Interviewer: What is the target, and where is the site?

Designer: It is a bacterial BolA family transcriptional regulator. The site spans a helical face, a strand edge and the loop between them. All structures and binding effects here are computed predictions, not measurements.

Interviewer: The target sequence is: MGVAGEERRARIEAKLRERLAATHVEVLDESHLHAGHAGAASGGGHFRATIVSGRFAGLTRVRAQQLVYEALADEMGGAIHALAMRTLTPEAWRESEGGAERAPTAASRSTPSASS

The starting binder, a nanobody, is: QVQLQESGGGLVQPGSSLRLSCAASGFTFDEYIMHWVRQAPGKGPEWVSSISPNGRVKNYATSVKGRFSISRDNPSKTLYLQMNSLRPEDSAVYYCAANGGGTYGRDGPEYEYRGQGTQVTVSS

Predicted starting complex, target first:
């Protein structure tokens, strides 16, 4: 991951943390996995985020995703070409860490597909 | 079955305006991110603009910012692109495209659905 890629990743992470009052944020730059699009020329644009915030409580998945789009609106036209996101309440995050998914599987970072 | 039907293209002179429409059916339109993508002959697809499901977040390619305006009307399940100050390099087939779930994307693999397109030709 180049310097520009890390700067974008860190900026996106900071915005999510601040603008969503998130208690946990993980942003991965996956641009190297998409050589046919962004990665052919640069390391930009393809991210995966896990975002834990109490602001998602009581929201449908679509409404939680809207909050993320709004928090990153100024990045979606430039730095972000693609974003895959997991939006969790602190309660759901705690259950995910302590429940069916264990730390030894390296992690909830390669999030199982929740549905089709 | 999902359908995206573009309309409103045509042959116009530089400096003209056109308004494209995309009528959607067969899916929950207000849960999808919608996009305009264009493709000129002999070139790859070029992302033009995106709009979030509730319409509040709008983004544009640098080449069209300030000239094009995306909008949507969720009750009528219609996506729009207002194109002003058209230039010859805007000539292309314009497609609407959609993706849902927890994925924002403006590259081809991210589009779940794409329409058949409408031709815009800006001729000097």
């Amino acid at each position: 991951m180049g310097v520009a890629g890390e700067e974008r990743r860190a900026r996106i992470e900071a915005k999510l943390r601040e603008r969503l009052a998130a208690t946990h944020v993980e942003v991965l730059d996956e641009s190297h996995l998409h050589a046919g699009h962004a990665g052919a020329a640069s390391g930009g644009g393809h991210f995966r985020a896990t975002i834990v915030s109490g602001r998602f409580a009581g929201l449908t998945r679509v409404r939680a995703q809207q909050l993320v789009y709004e928090a990153l609106a100024d990045e979606m036209g430039g730095a972000i070409h693609a974003l895959a996101m997991r939006t969790l309440t602190p309660e759901a995050w705690r259950e995910s860490e302590g429940g069916a998914e264990r730390a030894p599987t390296a992690a909830s970072r390669s999030t199982p597909s929740a549905s089709s | 079955q999902v359908q995206l039907q573009e309309s409103g293209g045509g042959l116009v002179q530089p400096g003209s305006s056109l308004r494209l429409s995309c009528a959607a059916s067969g899916f929950t339109f207000d849960e999808y991110i919608m996009h305009w993508v264009r493709q000129a002959p002999g070139k790859g697809p070029e992302w033009v603009s995106s709009i979030s499901p509730n319409g509040r977040v709008k983004n544009y390619a640098t080449s069209v910012k300030g000239r094009f305006s995306i909008s949507r009307d969720n009750p009528s399940k219609t996506l729009y692109l207002q194109m002003n100050s058209l230039r010859p390099e805007d000539s292309a087939v314009y497609y609407c495209a959609a993706n849902g779930g927890g994925t924002y994307g403006r590259d081809g693999p991210e589009y779940e659905y794409r329409g058949q397109g409408t031709q815009v030709t800006v001729s000097s």

Numbering runs sequentially along each chain, with no antibody scheme. Each step changes the binder and is compared with the working design, the best so far. How would you categorise lysine 58 to isoleucine, glycine 100 to aspartate, glycine 108 to proline and proline 109 to glycine together?

Designer: Affinity-enhancing, by prediction, so all four enter the working design. In the binder's CDR3 loop, Asp100 forms a salt bridge with target Arg61, where glycine had no steady contact. Binder positions 58 and 108 make no lasting contact before or after, and 109 stops touching target His37. The charge pair plausibly helps, but this step cannot apportion credit.

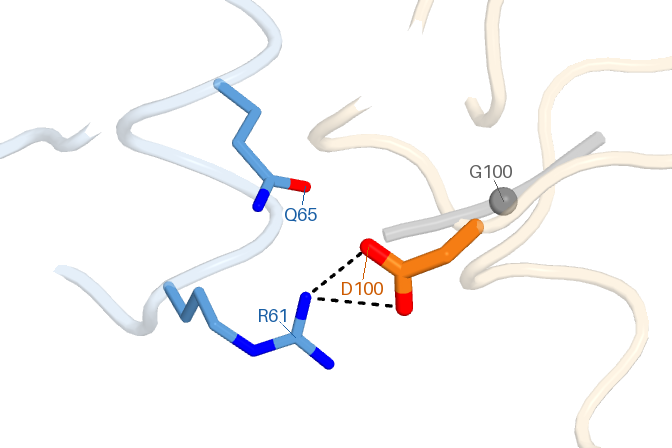
Binder glycine 100 to aspartate, old residue gray and new orange, with target Arg61 and Gln65 in blue. Here and below, any dashes link polar atoms that lie close in one sampled model; the text counts only contacts that most of the models share.

Interviewer: If threonine 103 to tyrosine were the only difference, would binding remain the same?

Designer: No, it is predicted to increase, and the substitution is kept. Threonine only grazes the target, whereas tyrosine lies against target Ala82, Leu83 and Ala84. Its broad ring probably covers that nonpolar strand better.

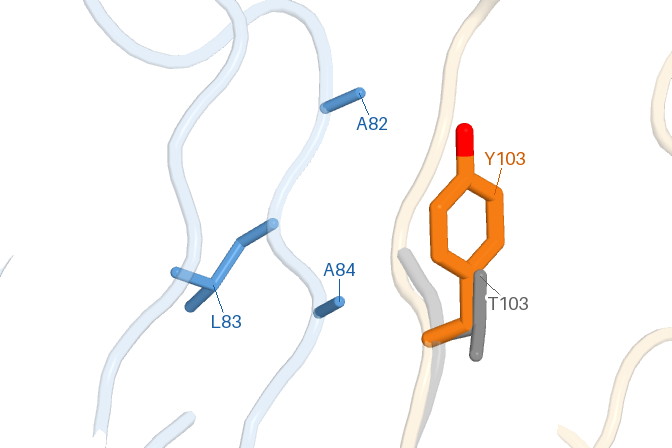
Binder threonine 103 to tyrosine, with target Ala82, Leu83 and Ala84.

Interviewer: How would binding shift with arginine 56 to glycine?

Designer: It is expected to weaken, so arginine stays. This CDR2 residue trades a salt bridge with target Glu70 for a faint touch on target Gln66. The lost charge pair or a floppier loop could be responsible.

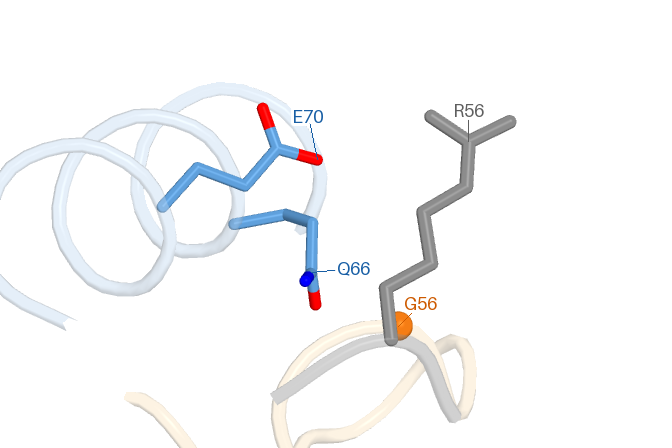
Binder arginine 56 to glycine, with target Gln66 and Glu70.

Interviewer: Classify the combined effect of serine 52 to asparagine, glycine 102 to glutamate, tyrosine 104 to threonine and arginine 106 to serine.

Designer: Predicted binding is greatly decreased, and none is kept. In the working design, binder Ser52 hydrogen-bonds to target Gln66, while binder Gly102, Tyr104 and Arg106 pair backbone to backbone with target Met85, Leu83 and His81. The variant cannot be placed reliably, so disruption of that pairing is only a guess.

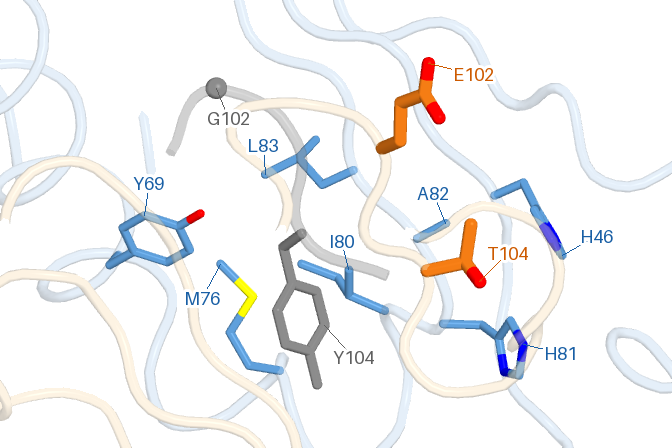
Binder tyrosine 104 to threonine and glycine 102 to glutamate, laid onto the earlier pose, with target Tyr69, Met76, Ile80 and Leu83.

Interviewer: Is binding worse or better with valine 57 to alanine?

Designer: Worse, as modelled, so valine stays. It rests against Tyr69, Glu70 and Ala73 on the target helix, while alanine reaches only Tyr69. Losing two methyl groups probably leaves that patch underfilled.

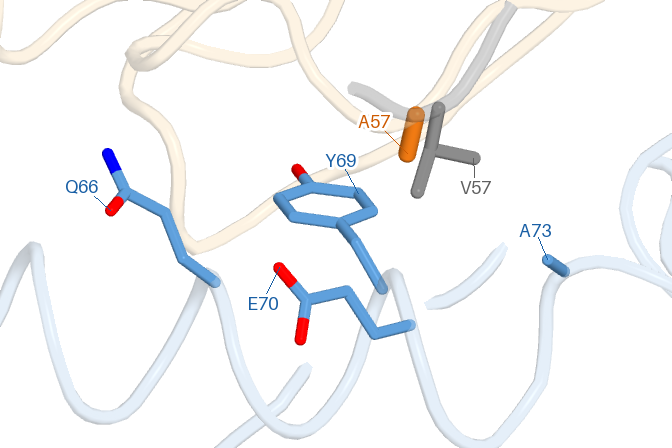
Binder valine 57 to alanine, with target Tyr69, Glu70 and Ala73.

Interviewer: Is binding enhanced by serine 52 to isoleucine, glycine 102 to valine, tyrosine 104 to histidine and glycine 105 to glutamine?

Designer: No, predicted binding is diminished, and the set is dropped. Binder Ile52 touches target Gln66 without serine's hydrogen bond. Binder Val102 and His104 lose the backbone bonds to target Met85 and Leu83, and the ring leaves target Met76 and Ile80. Binder Gln105 gains a backbone bond to target His81, apparently too little compensation.

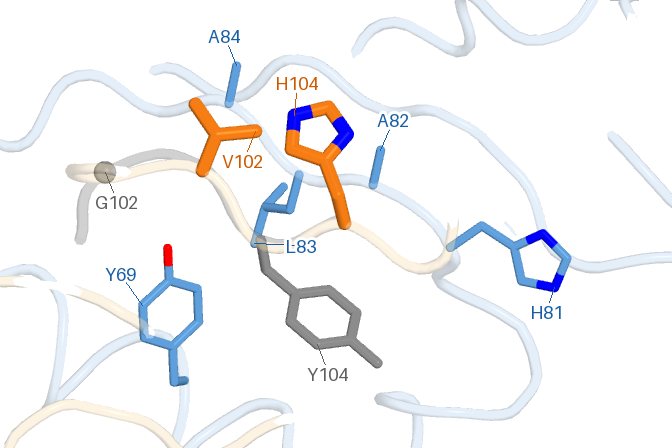
Binder tyrosine 104 to histidine and glycine 102 to valine, the old binder laid onto the new pose, with target Ala82, Leu83 and Ala84.

Interviewer: How would you categorise valine 57 to histidine?

Designer: Strongly affinity-reducing in the prediction, so valine remains. Histidine touches the same three residues, but binder Pro53, Tyr103 and Tyr104 lose contact with target Tyr69, Leu83 and Ile80, respectively. The larger, more polar ring may unsettle the wider interface.

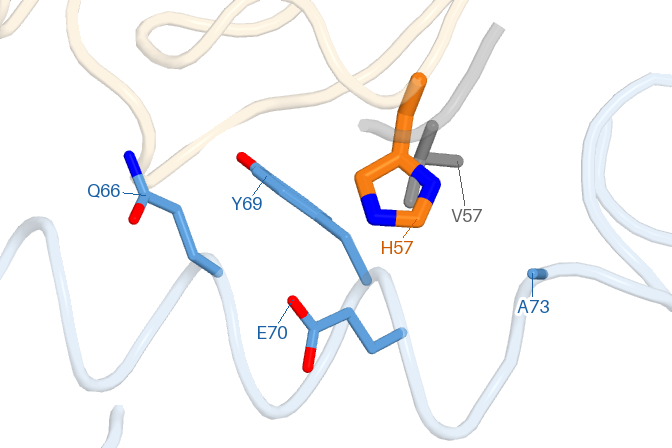
Binder valine 57 to histidine, with target Tyr69, Glu70 and Ala73.

Interviewer: With serine 52 to alanine alone, would binding stay the same?

Designer: No, it is predicted to decrease, so serine stays. Alanine still meets target Tyr69 but has no hydroxyl to bond with target Gln66, which probably contributes to the loss. Binder Gly102 also loses its backbone bond to target Gln65.

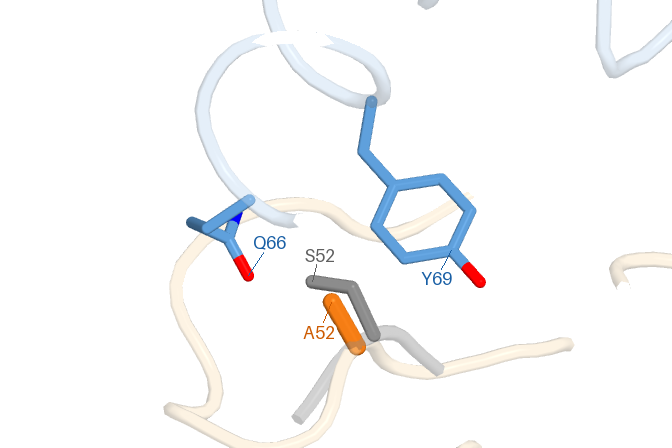
Binder serine 52 to alanine, with target Gln66 and Tyr69.

Interviewer: How would binding shift with serine 52 to tyrosine?

Designer: It is expected to weaken sharply, and serine again stays. Tyrosine touches target Gln66 and Tyr69 without the hydrogen bond. Binder Pro53 and Val57 both come off target Tyr69, suggesting that the bulky ring crowds them away.

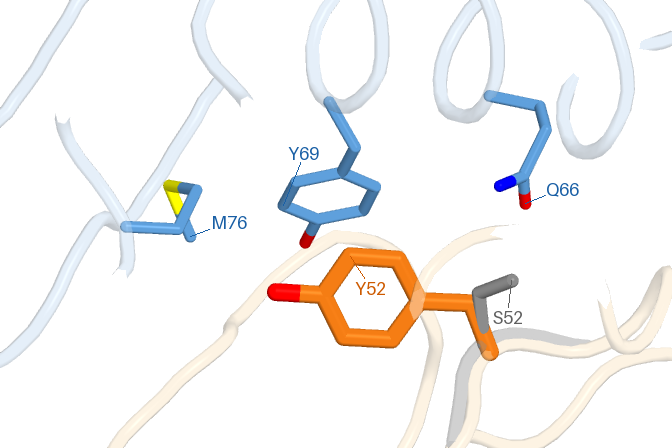
Binder serine 52 to tyrosine, the old binder laid onto the new pose, with target Gln66, Tyr69 and Met76.

Interviewer: Classify the effect of aspartate 100 to leucine.

Designer: Computed binding is greatly decreased, so aspartate is retained. Leucine has a similar shape but no charge, and merely brushes target Arg61. Binder Ser52 also loses contact with target Tyr69. This single substitution supports the value of the salt bridge.

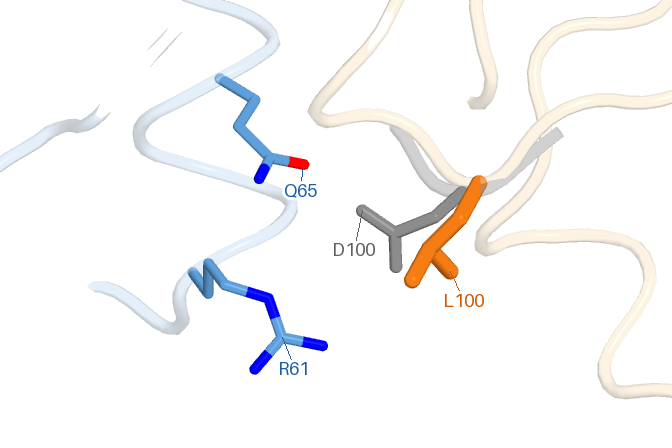
Binder aspartate 100 to leucine, with target Arg61 and Gln65.

Interviewer: Is binding worse or better with glycine 101 to tyrosine?

Designer: Far worse, by prediction, and it is dropped. Glycine's backbone hydrogen-bonds to target Tyr69. Tyrosine instead leans on and bonds to target Arg61, while binder Asp100 loses its salt bridge and binder Ser52 and Pro53 leave target Tyr69. The new contacts seem to displace more useful ones.

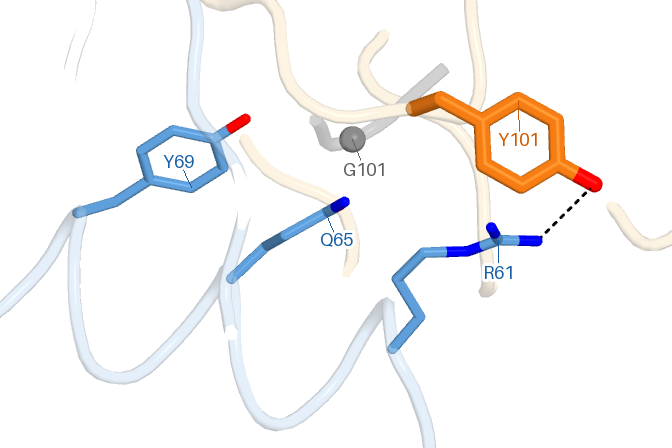
Binder glycine 101 to tyrosine, with target Arg61, Gln65 and Tyr69.

Interviewer: Is binding enhanced by glycine 101 to alanine?

Designer: Yes, predicted binding is enhanced, and alanine joins the working design. It keeps the backbone bond to target Tyr69 and nestles against target Gln65. A methyl may fill a small gap and steady the loop, outweighing the hydrogen bonds lost from binder Gly102 to target Gln65 and binder Arg106 to target Gly77.

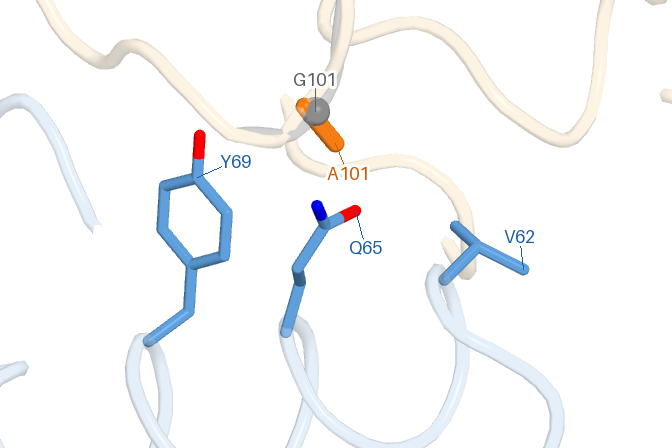
Binder glycine 101 to alanine, with target Val62, Gln65 and Tyr69.

Interviewer: Categorise serine 52 to methionine, proline 53 to valine, tyrosine 104 to phenylalanine and glycine 105 to serine together.

Designer: Affinity-neutral, as modelled, so the working design stands. Binder Met52 and Phe104 lose hydrogen bonds to target Gln66 and Met76 but keep their packing. Binder Val53 trades contact with target Tyr69 for a backbone bond to Gln66, and binder Ser105 hardly engages. Gains elsewhere, including a salt bridge from binder Glu31 to target Arg61, may offset the losses.

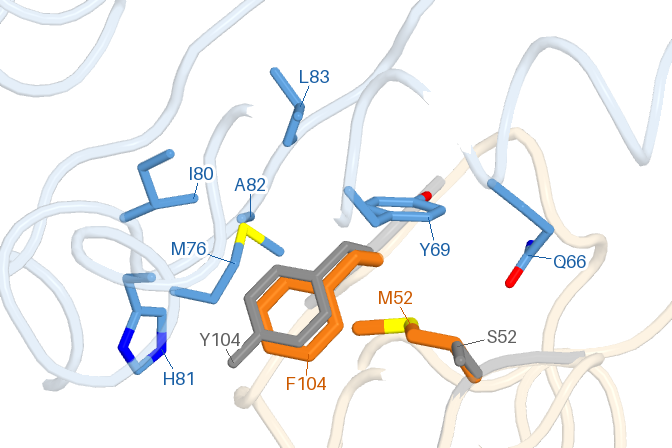
Binder tyrosine 104 to phenylalanine and serine 52 to methionine, with target Gln66, Tyr69, Met76 and Ile80.

Interviewer: Would binding remain the same with glutamate 31 to phenylalanine, serine 52 to methionine, proline 53 to isoleucine and tyrosine 104 to phenylalanine?

Designer: No, it is predicted to decrease, and none carries forward. Binder Phe31, in CDR1, touches target Val62 as glutamate does, and binder Met52 again lacks the bond to target Gln66. Binder Ile53 and Val57 lose target Tyr69, while binder Phe104 misses target Ile80. Looser packing may explain it, though no single substitution can be blamed.

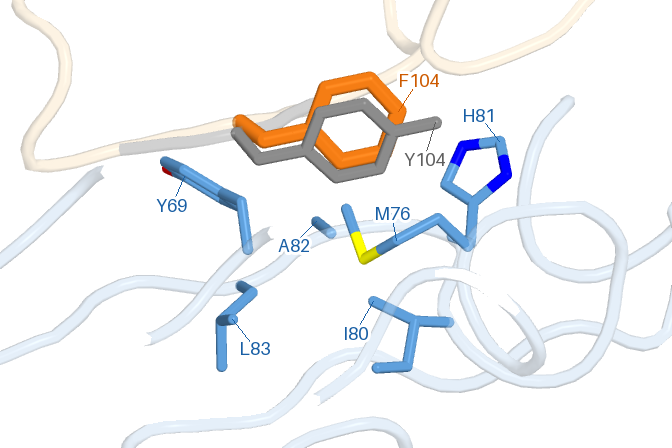
Binder tyrosine 104 to phenylalanine, with target Tyr69, Met76 and Ile80.

Interviewer: How would binding shift with serine 52 to methionine, tyrosine 103 to valine, tyrosine 104 to phenylalanine and glycine 105 to threonine?

Designer: It is not expected to shift, and the set is not adopted. Binder Val103 reaches only target Ala84, but binder Thr105 now covers target Ala82. Binder Phe104 retains the backbone pairing with target Leu83. Binder positions 52 and 54 lose bonds to target Gln66, while 54 gains one to target Glu70. These exchanges may roughly cancel.

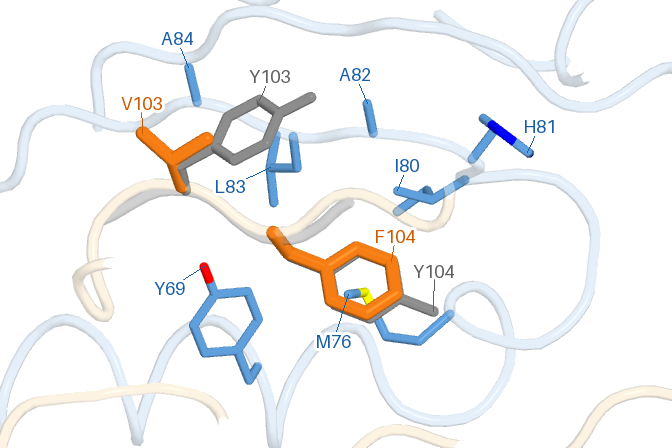
Binder tyrosine 104 to phenylalanine and tyrosine 103 to valine, with target Tyr69, Met76, Ala82 and Ala84.

Interviewer: Classify the effect of arginine 56 to histidine.

Designer: Predicted binding is essentially unchanged, so arginine stays. In the current working design it only skims target Glu70, as does histidine. The salt bridge therefore looks dispensable here, and glycine's earlier penalty may partly reflect flexibility.

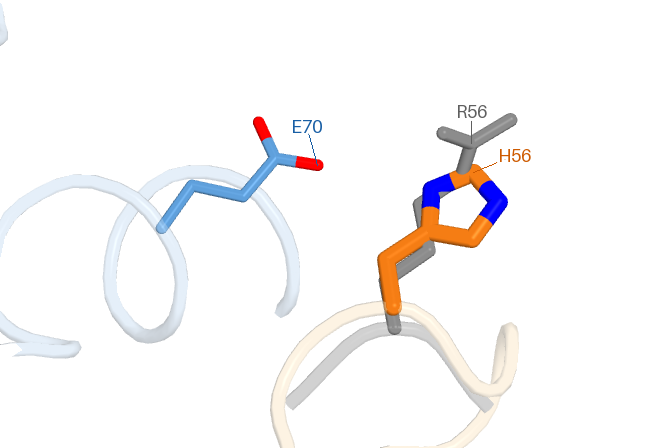
Binder arginine 56 to histidine, with target Glu70.

Interviewer: Is binding worse or better with alanine 101 to leucine?

Designer: Far worse in the prediction, so alanine remains. Leucine loses the backbone bond to target Tyr69 and scarcely meets target Arg61 and Gln65, while binder Ser52 loses its bond to target Gln66. As with tyrosine, the space seems too small.

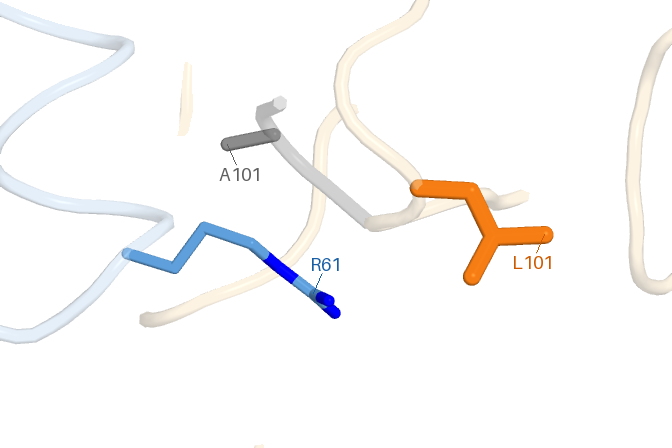
Binder alanine 101 to leucine, the old binder laid onto the new pose, with target Arg61.

Interviewer: Which design comes out best overall?

Designer: The one carrying Ile58, Asp100, Ala101, Tyr103, Pro108 and Gly109. It is predicted to bind far better than the start, with a confidently modelled interface.

Its sequence is: QVQLQESGGGLVQPGSSLRLSCAASGFTFDEYIMHWVRQAPGKGPEWVSSISPNGRVINYATSVKGRFSISRDNPSKTLYLQMNSLRPEDSAVYYCAANDAGYYGRDPGEYEYRGQGTQVTVSS

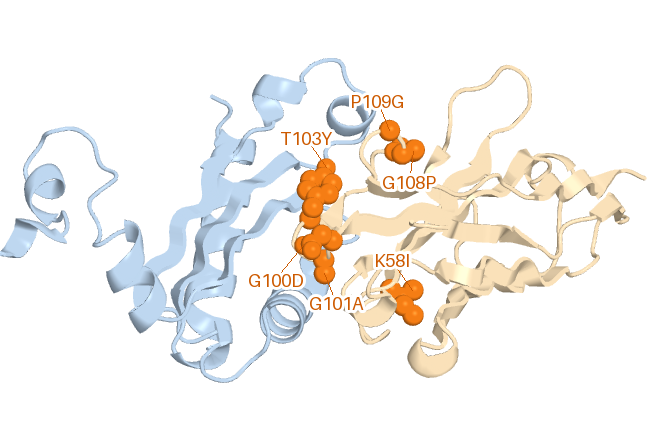
The whole final complex, target pale blue and binder pale orange, with side chains that differ from the start as orange spheres.

Interviewer: What does this target want from a binder?

Designer: In CDR3, the predictions favor aspartate at 100 facing target Arg61, alanine at 101 against target Gln65, and tyrosine at 103 over the target strand. They favor preserving the backbone pairing of binder positions 102, 104 and 106, with a large aromatic ring at 104 against target Tyr69 and Met76, although those three positions change only in groups.

Along the target helix, they favor serine at binder position 52 for its bond to target Gln66, with methionine tolerated in some combinations. Compact, nonpolar valine suits binder position 57, and either arginine or histidine serves at 56.

On the binder, they disfavor glycine at 56, trimming 52 or 57 to alanine, and replacing the acid at 100 with leucine. They also weigh heavily against bulk where space appears tight: tyrosine at 52, histidine at 57, and leucine or tyrosine at 101.